Target, 6,7-dimethyl-8-ribityllumazine synthase from the Patescibacteria group: MQIEQDAAQMPSLQGAKIAILQAKWYHEHIDKMAEACAQLLKKAGCEPERHTLPGSLELPLAAQTLMRHAPPESPYDAVICFGAIMKGETYHFDMIMDMCSRGFTQVMLTEGVPIIMEVVPVSDLSQLVARSQDNNFNKGVEAALAAAEIIAWRRRVLS

Starting nanobody, numbered sequentially along the chain: QVQLVESGGGMVQPGGSLRLSCAASGFTVSDYNMSWVRRAPGKGPEWVSSIWSRGGVKLYADSVKGRFTISRDNAKNTLYLQMNSLKPEDTALYYCAKRNEDDDEETEDWGQGTQVTVSS

Predicted starting complex, target first:
């Protein structure tokens, strides 16, 4: 998939510090979203950091760990998380999704750093494939746009 | 009522050019992620290109890189596909598609299509 971007229609990410965190589970599909996200961030002027975590439940704590260990002069502007939780693999699906959502919310509000969460609750693999393919439904492209928009808004409000 | 009407198809020699149009009604083209999808004889649908409502983003399949350009005219509420350096492999029925904004479904509304035939 080739991405073209009109610099006049997307906020510049020059000087931004962004990390992409991705779950190891379903690597083939999760990596397609993360790669598309990284490509668009690069075109906007930011080379993101990339980290792989064992699973989706580890993503909120990993984000907090990065945020808290960043040098004070170089804080993260956003963290983008990719993962999936399959309904058919655990009878605790609703509980696991709730734990992730609460974890991300708590970290984001506690640390004051935006988290773009693409931890996808899916009924089966076909839904994950549909959202990760090189086409109009790739969630990585949406995540990059969301990160750019929230960073630009914060730059205006906090300056 | 969403309506999508494709036009501009035809017969062309290899290396030639065509410009496809998609006249939209019932919605504003610039508010949605719009796509071109093609269906070659004996094959399933193949995504070709998209233009997104946000961020000035255009997406292209690797098979059409550097040859096709997606654009829109907001005043005419029309989507375009400029196709250059056409190959026999580009022969297909080309559909304009509007992405639905429902978070629970990855669905599109399609038009009826316009035929593109590339042959000697």
């Amino acid at each position: 998939m080739q991405i073209e971007q009109d610099a006049a229609q997307m906020p510049s990410l020059q000087g931004a510090k962004i990390a992409i965190l991705q779950a190891k589970w379903y690597h083939e599909h999760i990596d397609k979203m993360a790669e598309a996200c990284a490509q668009l961030l690069k075109k906007a002027g930011c080379e993101p950091e990339r980290h792989t975590l064992p699973g989706s439940l580890e993503l909120p704590l990993a984000a907090q760990t990065l945020m808290r260990h960043a040098p004070p002069e170089s804080p993260y502007d956003a963290v983008i998380c990719f993962g999936a939780i399959m309904k058919g693999e655990t009878y605790h699906f609703d509980m696991i999704m709730d734990m992730c959502s609460r974890g991300f919310t708590q970290v984001m509000l506690t640390e004051g750093v935006p988290i773009i969460m693409e931890v996808v609750p899916v009924s089966d693999l076909s839904q994950l494939v549909a959202r990760s393919q090189d086409n109009n439904f790739n969630k990585g492209v949406e995540a990059a746009l969301a990160a750019a928009e929230i960073i630009a808004w914060r730059r205006r409000v906090l300056s | 009522q969403v309506q999508l009407v494709e036009s501009g198809g035809g017969m062309v020699q290899p290396g030639g050019s065509l410009r496809l149009s998609c006249a939209a009604s019932g919605f504003t083209v610039s508010d949605y992620n719009m796509s071109w999808v093609r269906r070659a004889p004996g094959k399933g649908p193949e995504w070709v290109s998209s233009i997104w409502s946000r961020g000035g983003v255009k997406l292209y399949a690797d098979s059409v890189k550097g040859r096709f350009t997606i654009s829109r005219d907001n005043a005419k509420n029309t989507l375009y596909l400029q196709m250059n350096s056409l190959k026999p492999e580009d022969t297909a029925l080309y559909y304009c598609a509007k992405r639905n904004e429902d978070d629970d479904e990855e669905t599109e509304d399609w038009g009826q299509g316009t035929q593109v035939t590339v042959s000697s």

All structures and binding effects described here came from computation rather than measurement.

## Step 1

Arg54Lys and Lys58Arg, in CDR2 of the binder, were predicted to be tolerated, and the starting design remained the running best. Arg54 had rested against target Leu145 and formed a salt bridge with Glu149, whereas the shorter lysine hardly reached either. Arg58 kept the backbone hydrogen bond to target Glu4 and added a salt bridge to it, so loss and gain may have cancelled.

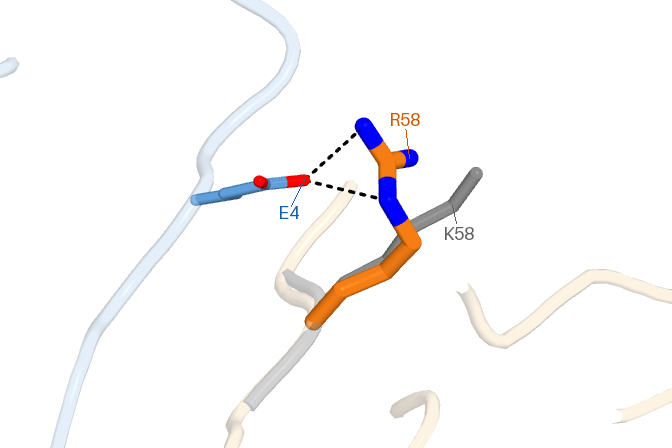
Lys58Arg beside target Glu4, with the old side chain gray, the new one orange and the target blue. Each close-up shows one of several predicted models, with close polar atoms joined by dashes; some don't hold up in repeat predictions, and the text doesn't count them.

## Step 2

With Arg99Trp and Asp104Glu in CDR3, the design ranked worse. Arg99 had formed a salt bridge with target Glu142, bonded to the Asn136 backbone and lain against Phe137; the uncharged tryptophan rested on Asn135 instead. Binder Ser35 and Trp52 also lost their hydrogen bonds to target Asn136. Position 104 was peripheral, making the tryptophan the likelier cause.

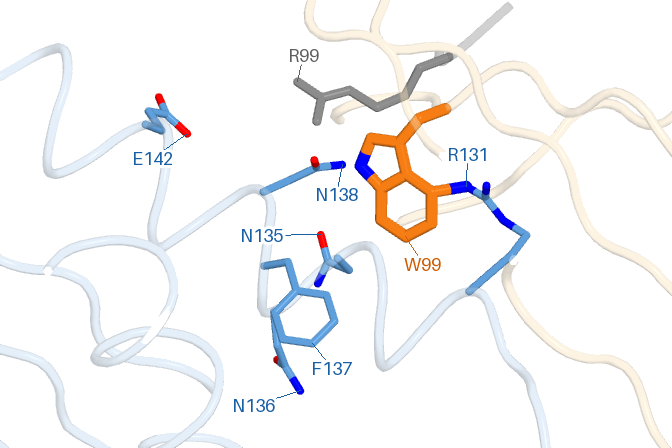
Arg99Trp among target residues including Asn135, Asn136, Phe137 and Glu142.

## Step 3

The CDR3 variant carrying Asp104Asn and Thr107Leu was predicted to bind more weakly. Position 104 lost a marginal contact with target Arg131, and position 107 only grazed Phe137 before and after. The effect may have been indirect, since binder Ser50 and Trp52 no longer hydrogen-bonded to target Asn136.

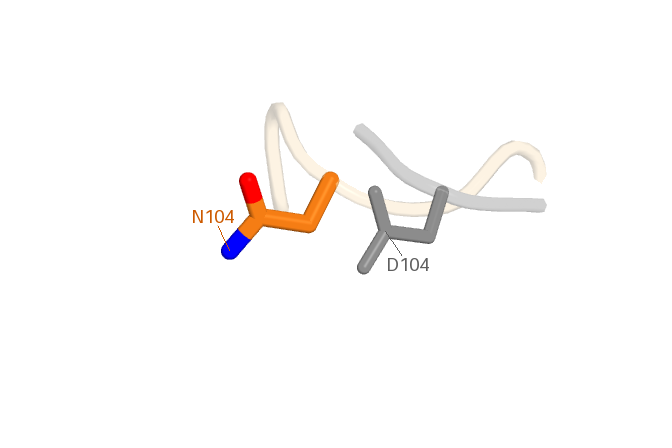
Asp104Asn, with no target residue close enough to draw.

## Step 4

Combining Lys58Arg with Leu59Phe in CDR2 was predicted to be highly damaging, and no reliable binding arrangement emerged. Leu59 had nestled against target Met1 and Ile3, between binder residues paired with the target's N-terminal strand. An aromatic ring may have been too bulky there. Arg58 had been tolerated in step 1, which pointed to the phenylalanine without isolating it.

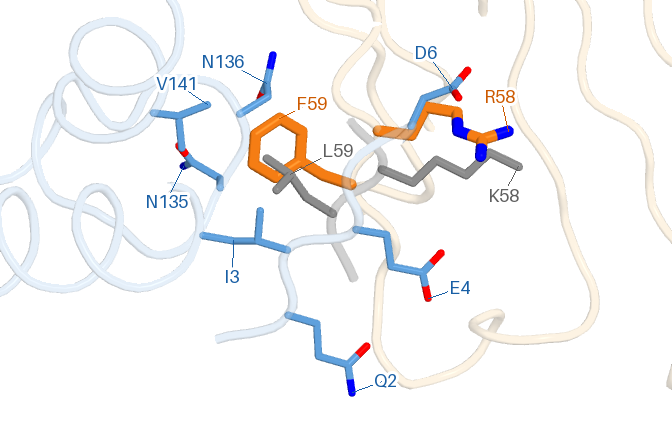
Leu59Phe and Lys58Arg with target residues including Gln2, Ile3, Glu4 and Val141.

## Step 5

Trp52His and Lys58Arg gave a design predicted to bind more tightly, which became the running best. Trp52 had bonded to target Asn136 and covered Val141, Glu142 and Leu145. The smaller, more polar histidine sat against Asn138, Val141 and Glu142 on that helix, hydrogen-bonding to Asn138 and Glu142. Arg58 retained the backbone bond to target Glu4 and gained a salt bridge with Asp6. Together these plausibly outweighed the lost bond between binder Ser50 and target Asn136.

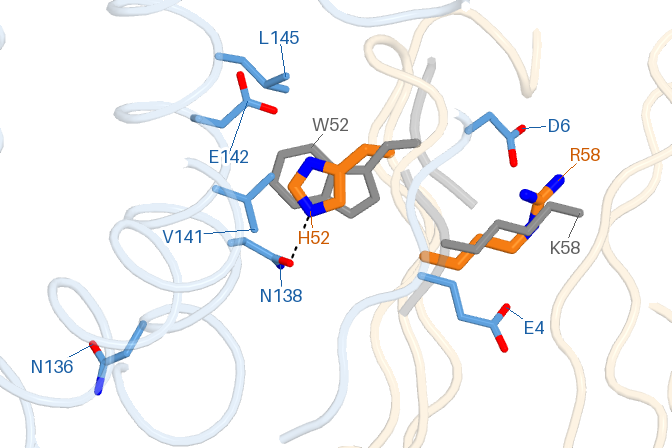
Trp52His and Lys58Arg with target residues including Glu4, Asp6, Asn138, Val141 and Glu142.

## Step 6

His52Ile, Arg54Lys, Val57Asn and Arg99His together ranked far worse than the running best. The binder could not be placed with confidence, leaving only the old contacts to interpret. Isoleucine could not reproduce the His52 hydrogen bonds, and asparagine put a polar group where Val57 had met hydrophobic target Leu40 and Val141. The salt bridges of Arg54 and the bond from Arg99 to target Asn135 were also at risk.

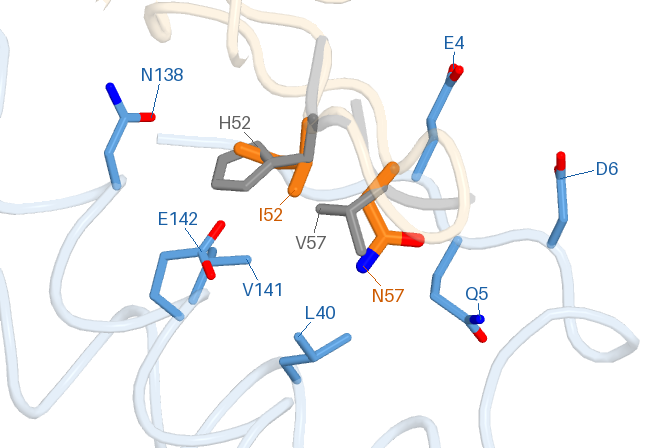
Val57Asn and His52Ile, laid onto the earlier design's pose, near target Leu40, Asn138, Val141 and Glu142.

## Step 7

Asp104Glu and Glu105Asp, an exchange of neighbouring CDR3 acids, were predicted to be damaging. Neither position had made steady contact, and afterwards Glu104 merely brushed target Arg131. Elsewhere, binder His52 lost its packing against target Glu142, and binder Arg58 its salt bridge with target Asp6. Contacts at the substituted positions did not explain the result.

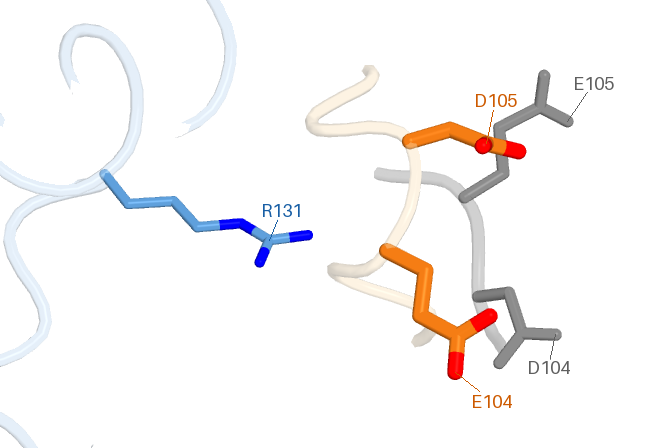
Asp104Glu and Glu105Asp near target Arg131, with the old binder laid onto the new pose.

## Step 8

Gly55Ala and Gly56Leu, in the CDR2 turn, produced a variant predicted to bind far more weakly, with no dependable model of the complex. The glycine backbones had hydrogen-bonded to target Gln5 and Asp6. Glycine permits close approach and backbone angles that other residues disfavor, so added side chains may have distorted the turn.

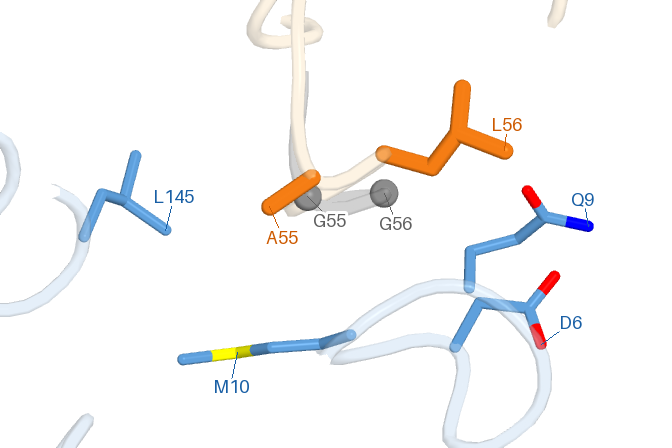
Gly56Leu and Gly55Ala with target Asp6, Gln9, Met10 and Leu145.

## Step 9

After His52Ile and Arg58Met, the design ranked worse. Ile52 stayed against target Asn138 and Val141 but offered no hydrogen bonds. Met58 kept the backbone pairing with target Glu4 and lay along that residue, but could not form the Asp6 salt bridge. Binder Gly56 also lost its bond to target Asp6, and binder Val57 its contact with target Leu40. Hydrophobic contact apparently did not make up for the polar interactions.

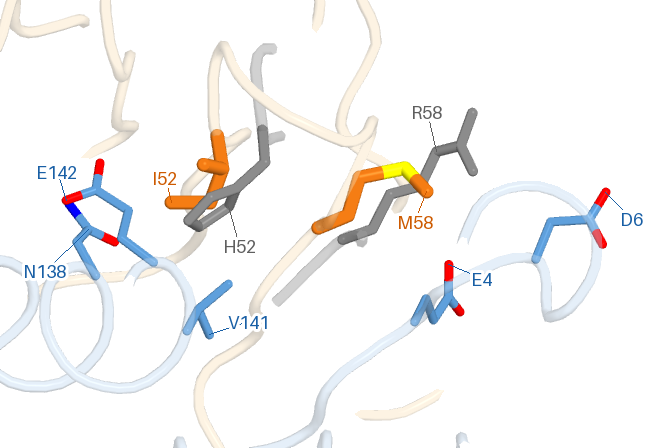
His52Ile and Arg58Met with target Glu4, Asp6, Asn138, Val141 and Glu142.

## Step 10

The pairing of His52Leu with Arg99Glu was predicted to be damaging. Like isoleucine, leucine touched target Asn138 and Val141 without hydrogen bonding. Arg99 had bonded to and rested on target Asn135, whereas the shorter, oppositely charged glutamate only skimmed Asn135 and Asn138. Either loss could have been responsible.

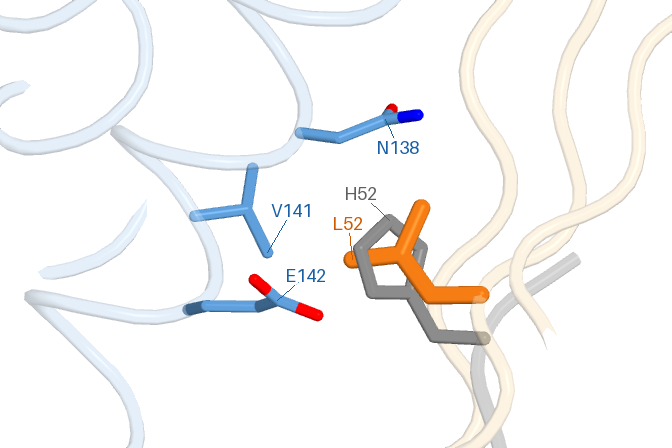
His52Leu with target Asn138, Val141 and Glu142.

## Step 11

Tyr32Ala in CDR1, Arg54Lys in CDR2, and Asp104Glu and Glu108Asp in CDR3 were jointly predicted to be advantageous, and all entered the running best. Glu108 had lain near the like-charged target Asp134, and the shorter aspartate did not, possibly easing repulsion. Binder Ser50 gained a hydrogen bond to that same Asp134, and binder Arg58 settled against target Glu4.

Lys54, however, gave up the salt bridges to target Glu142 and Glu149, suggesting that they were dispensable. Binder position 32 made no steady contact in either form, and Glu104 scarcely reached target Gln127. No single substitution could be credited.

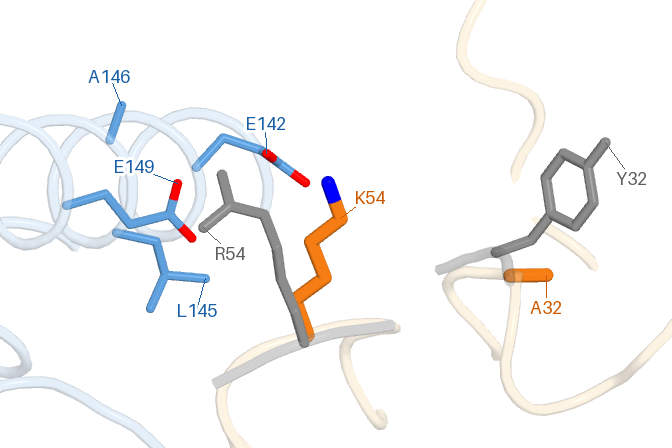
Arg54Lys and Tyr32Ala with target Glu142, Leu145, Ala146 and Glu149.

## Step 12

Introducing Ser50Arg, Gly55Ser, Gly56Thr and Leu59Asn across CDR2 made the design rank far worse and left its placement uncertain. Ser50 had bonded to target Asp134, the glycines to Gln5 and Asp6, and Leu59 had lain against target Ile3 and Val141. Crowding at position 50, a stiffer turn and a polar residue at a hydrophobic site were all plausible causes.

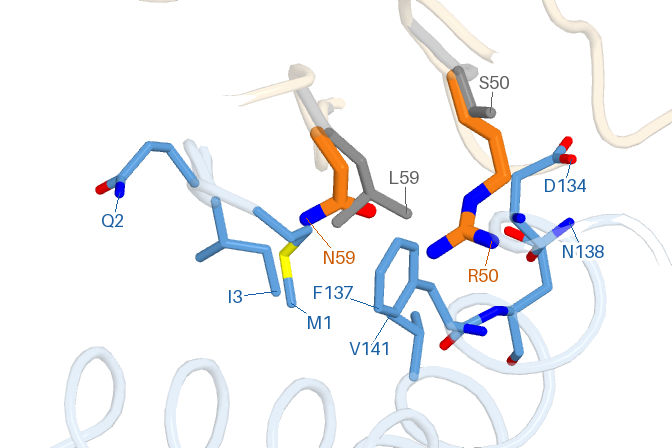
Leu59Asn and Ser50Arg, laid onto the earlier design's pose, near target Ile3, Asp134 and Val141.

## Step 13

With His52Tyr and Arg58Lys, the nanobody was predicted to bind far more weakly, and no convincing complex was obtained. In the running best, His52 rested on target Val141 and Glu142, while Arg58 formed salt bridges with target Glu4 and Asp6. Tyrosine may have fitted the helix poorly, and lysine may have spanned the acids less well than arginine's broad guanidinium group.

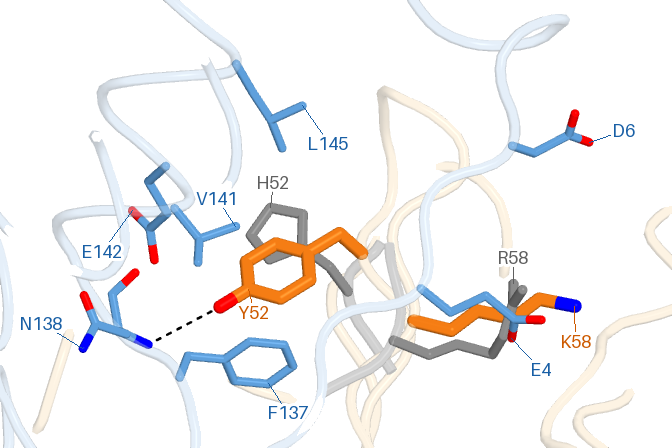
His52Tyr and Arg58Lys with target residues including Glu4, Asp6, Val141 and Glu142.

## Step 14

His52Trp and Arg58Lys, combined with Asp102Ser and Asp103Ser in CDR3, were predicted to be severely damaging, leaving the binding mode unresolved. Asp102 had made no steady contact, but Asp103 had a backbone bond to target Arg131 and a salt bridge with Lys139, which serine could not form. Trp52 and Lys58 had been accommodated in the starting design, so any cost of restoring them presumably depended on the surrounding sequence.

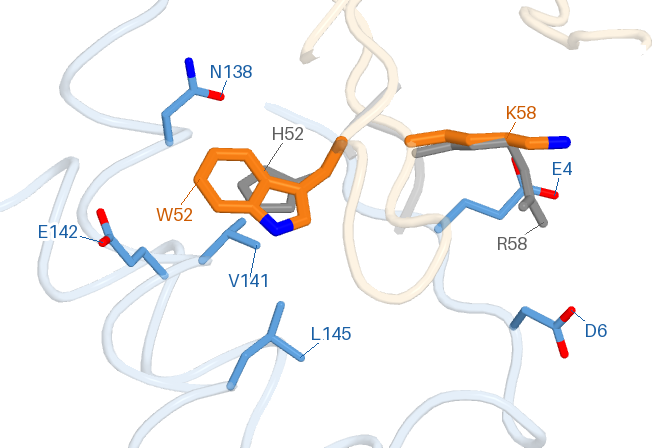
His52Trp and Arg58Lys with target Glu4, Asp6, Asn138, Val141, Glu142 and Leu145.

## Step 15

A variant with Ala32Ser, His52Asn, Arg58Lys and Glu106Asp ranked far worse and could not be reliably positioned. Binder positions 32 and 106 had lacked steady contacts, which directed suspicion to CDR2. Asparagine may have covered target Val141 and Glu142 less well than the histidine ring. Arg58Lys was shared with steps 13 and 14, but always alongside a change at position 52, so their effects were inseparable.

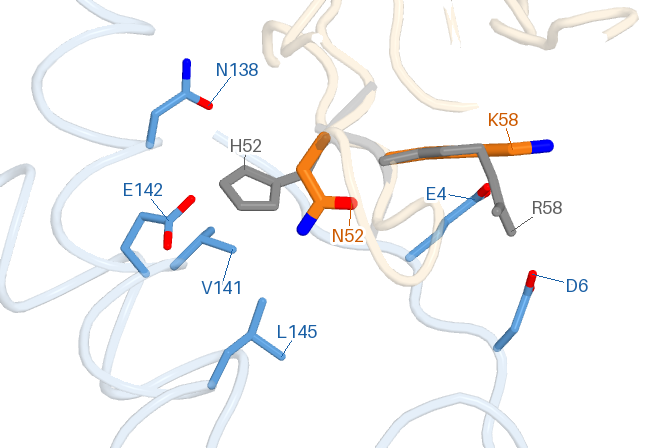
Arg58Lys and His52Asn, laid onto the earlier design's pose, near target Glu4, Asp6, Val141 and Glu142.

## Step 16

Arg58Pro and Glu106Asp were predicted to be strongly damaging, with no trustworthy bound structure. Proline lacks both the amide hydrogen used in strand pairing and a positive charge. It probably disrupted the backbone link to target Glu4 as well as removing the salt bridges to Glu4 and Asp6. Binder Glu106 had no steady contact to lose.

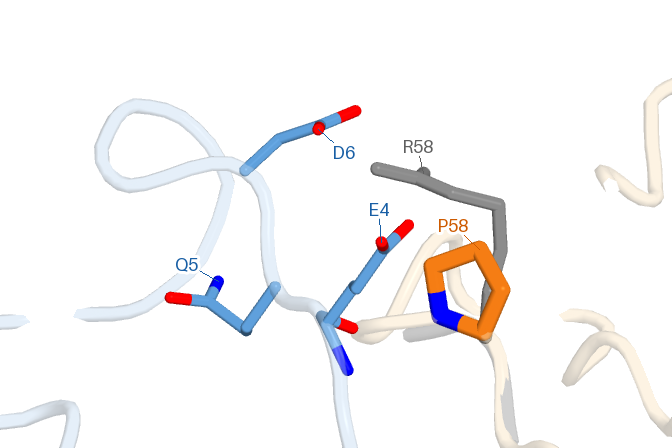
Arg58Pro, laid onto the earlier design's pose, beside target Glu4, Gln5 and Asp6.

## Step 17

With Ser30Lys in CDR1 and Glu105Asp in CDR3, the design ranked better and became the running best. Neither position steadily touched the target before or after. Binder Glu101 gained a hydrogen bond to target Asn138, although binder Asp102 came near the like-charged target Glu142. A shift in CDR3 may have helped, but the contacts offered no clear explanation.

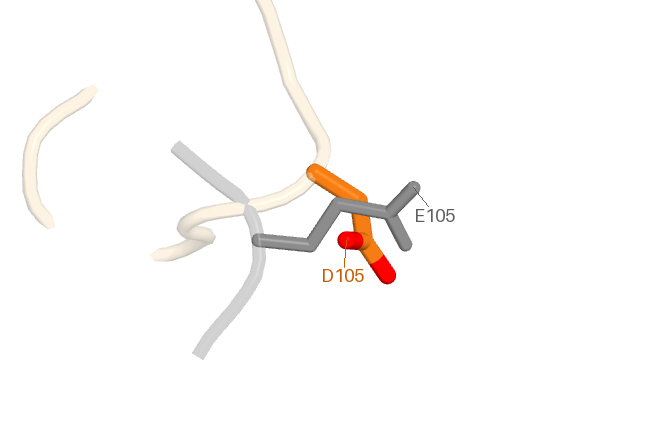
Glu105Asp, with no target residue near enough to be shown.

## Step 18

The variant bearing Gly55Asn and Gly56His was predicted to bind far more weakly, and its position on the target was undefined. The glycine backbones had bonded to target Gln5, Asp6 and Gln9. As in steps 8 and 12, side chains seemed incompatible with this turn, although neither glycine was ever replaced alone.

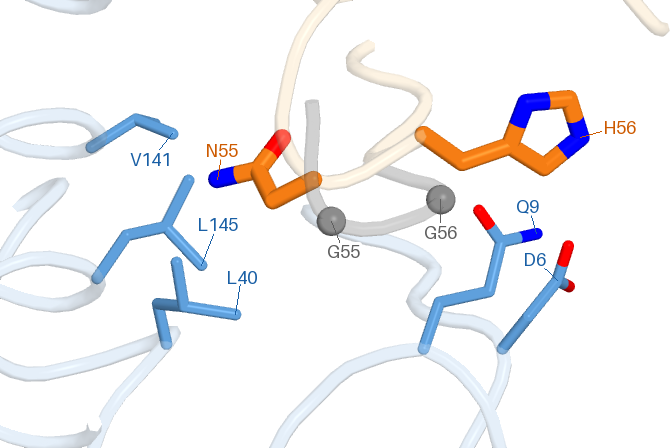
Gly55Asn and Gly56His, laid onto the earlier design's pose, near target Asp6, Gln9, Leu40, Val141 and Leu145.

## Final design and target preferences

The best design overall came from step 17 and ranked far better than the start, with a confidently predicted interface. It carried Ser30Lys, Tyr32Ala, Trp52His, Arg54Lys, Lys58Arg, Asp104Glu, Glu105Asp and Glu108Asp.

Final sequence: QVQLVESGGGMVQPGGSLRLSCAASGFTVKDANMSWVRRAPGKGPEWVSSIHSKGGVRLYADSVKGRFTISRDNAKNTLYLQMNSLKPEDTALYYCAKRNEDDEDETDDWGQGTQVTVSS

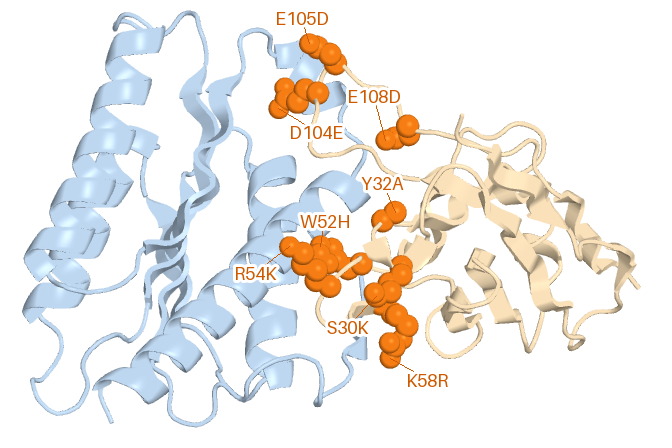
The final complex, with the target pale blue, the binder pale orange and side chains that differ from the start as orange spheres.

The predictions favored an interface carried by CDR2 and the adjoining framework. Binder Gly56, Arg58 and Tyr60 paired backbone to backbone with target Asp6, Glu4 and Gln2. The preferred residues were glycine at 55 and 56, arginine at 58 facing the target's acids, aliphatic side chains at 57 and 59 against target Ile3, Leu40 and Val141, and histidine at 52 against target Asn138 and Val141. In CDR3, arginine was favored at 99, where it finally formed a salt bridge with target Asp134. Binder Ser35, Trp47, Asp62, Lys65 and Glu101 added contacts but, like Tyr60, were never varied.

The predictions disfavored variants with side chains in the glycine turn, proline or methionine at 58, asparagine at 57 or 59, phenylalanine at 59, or replacements for His52 or Arg99. Changes to the acidic stretch of CDR3 gave mixed results. Because substitutions always came in groups, these preferences for individual positions remained inferences.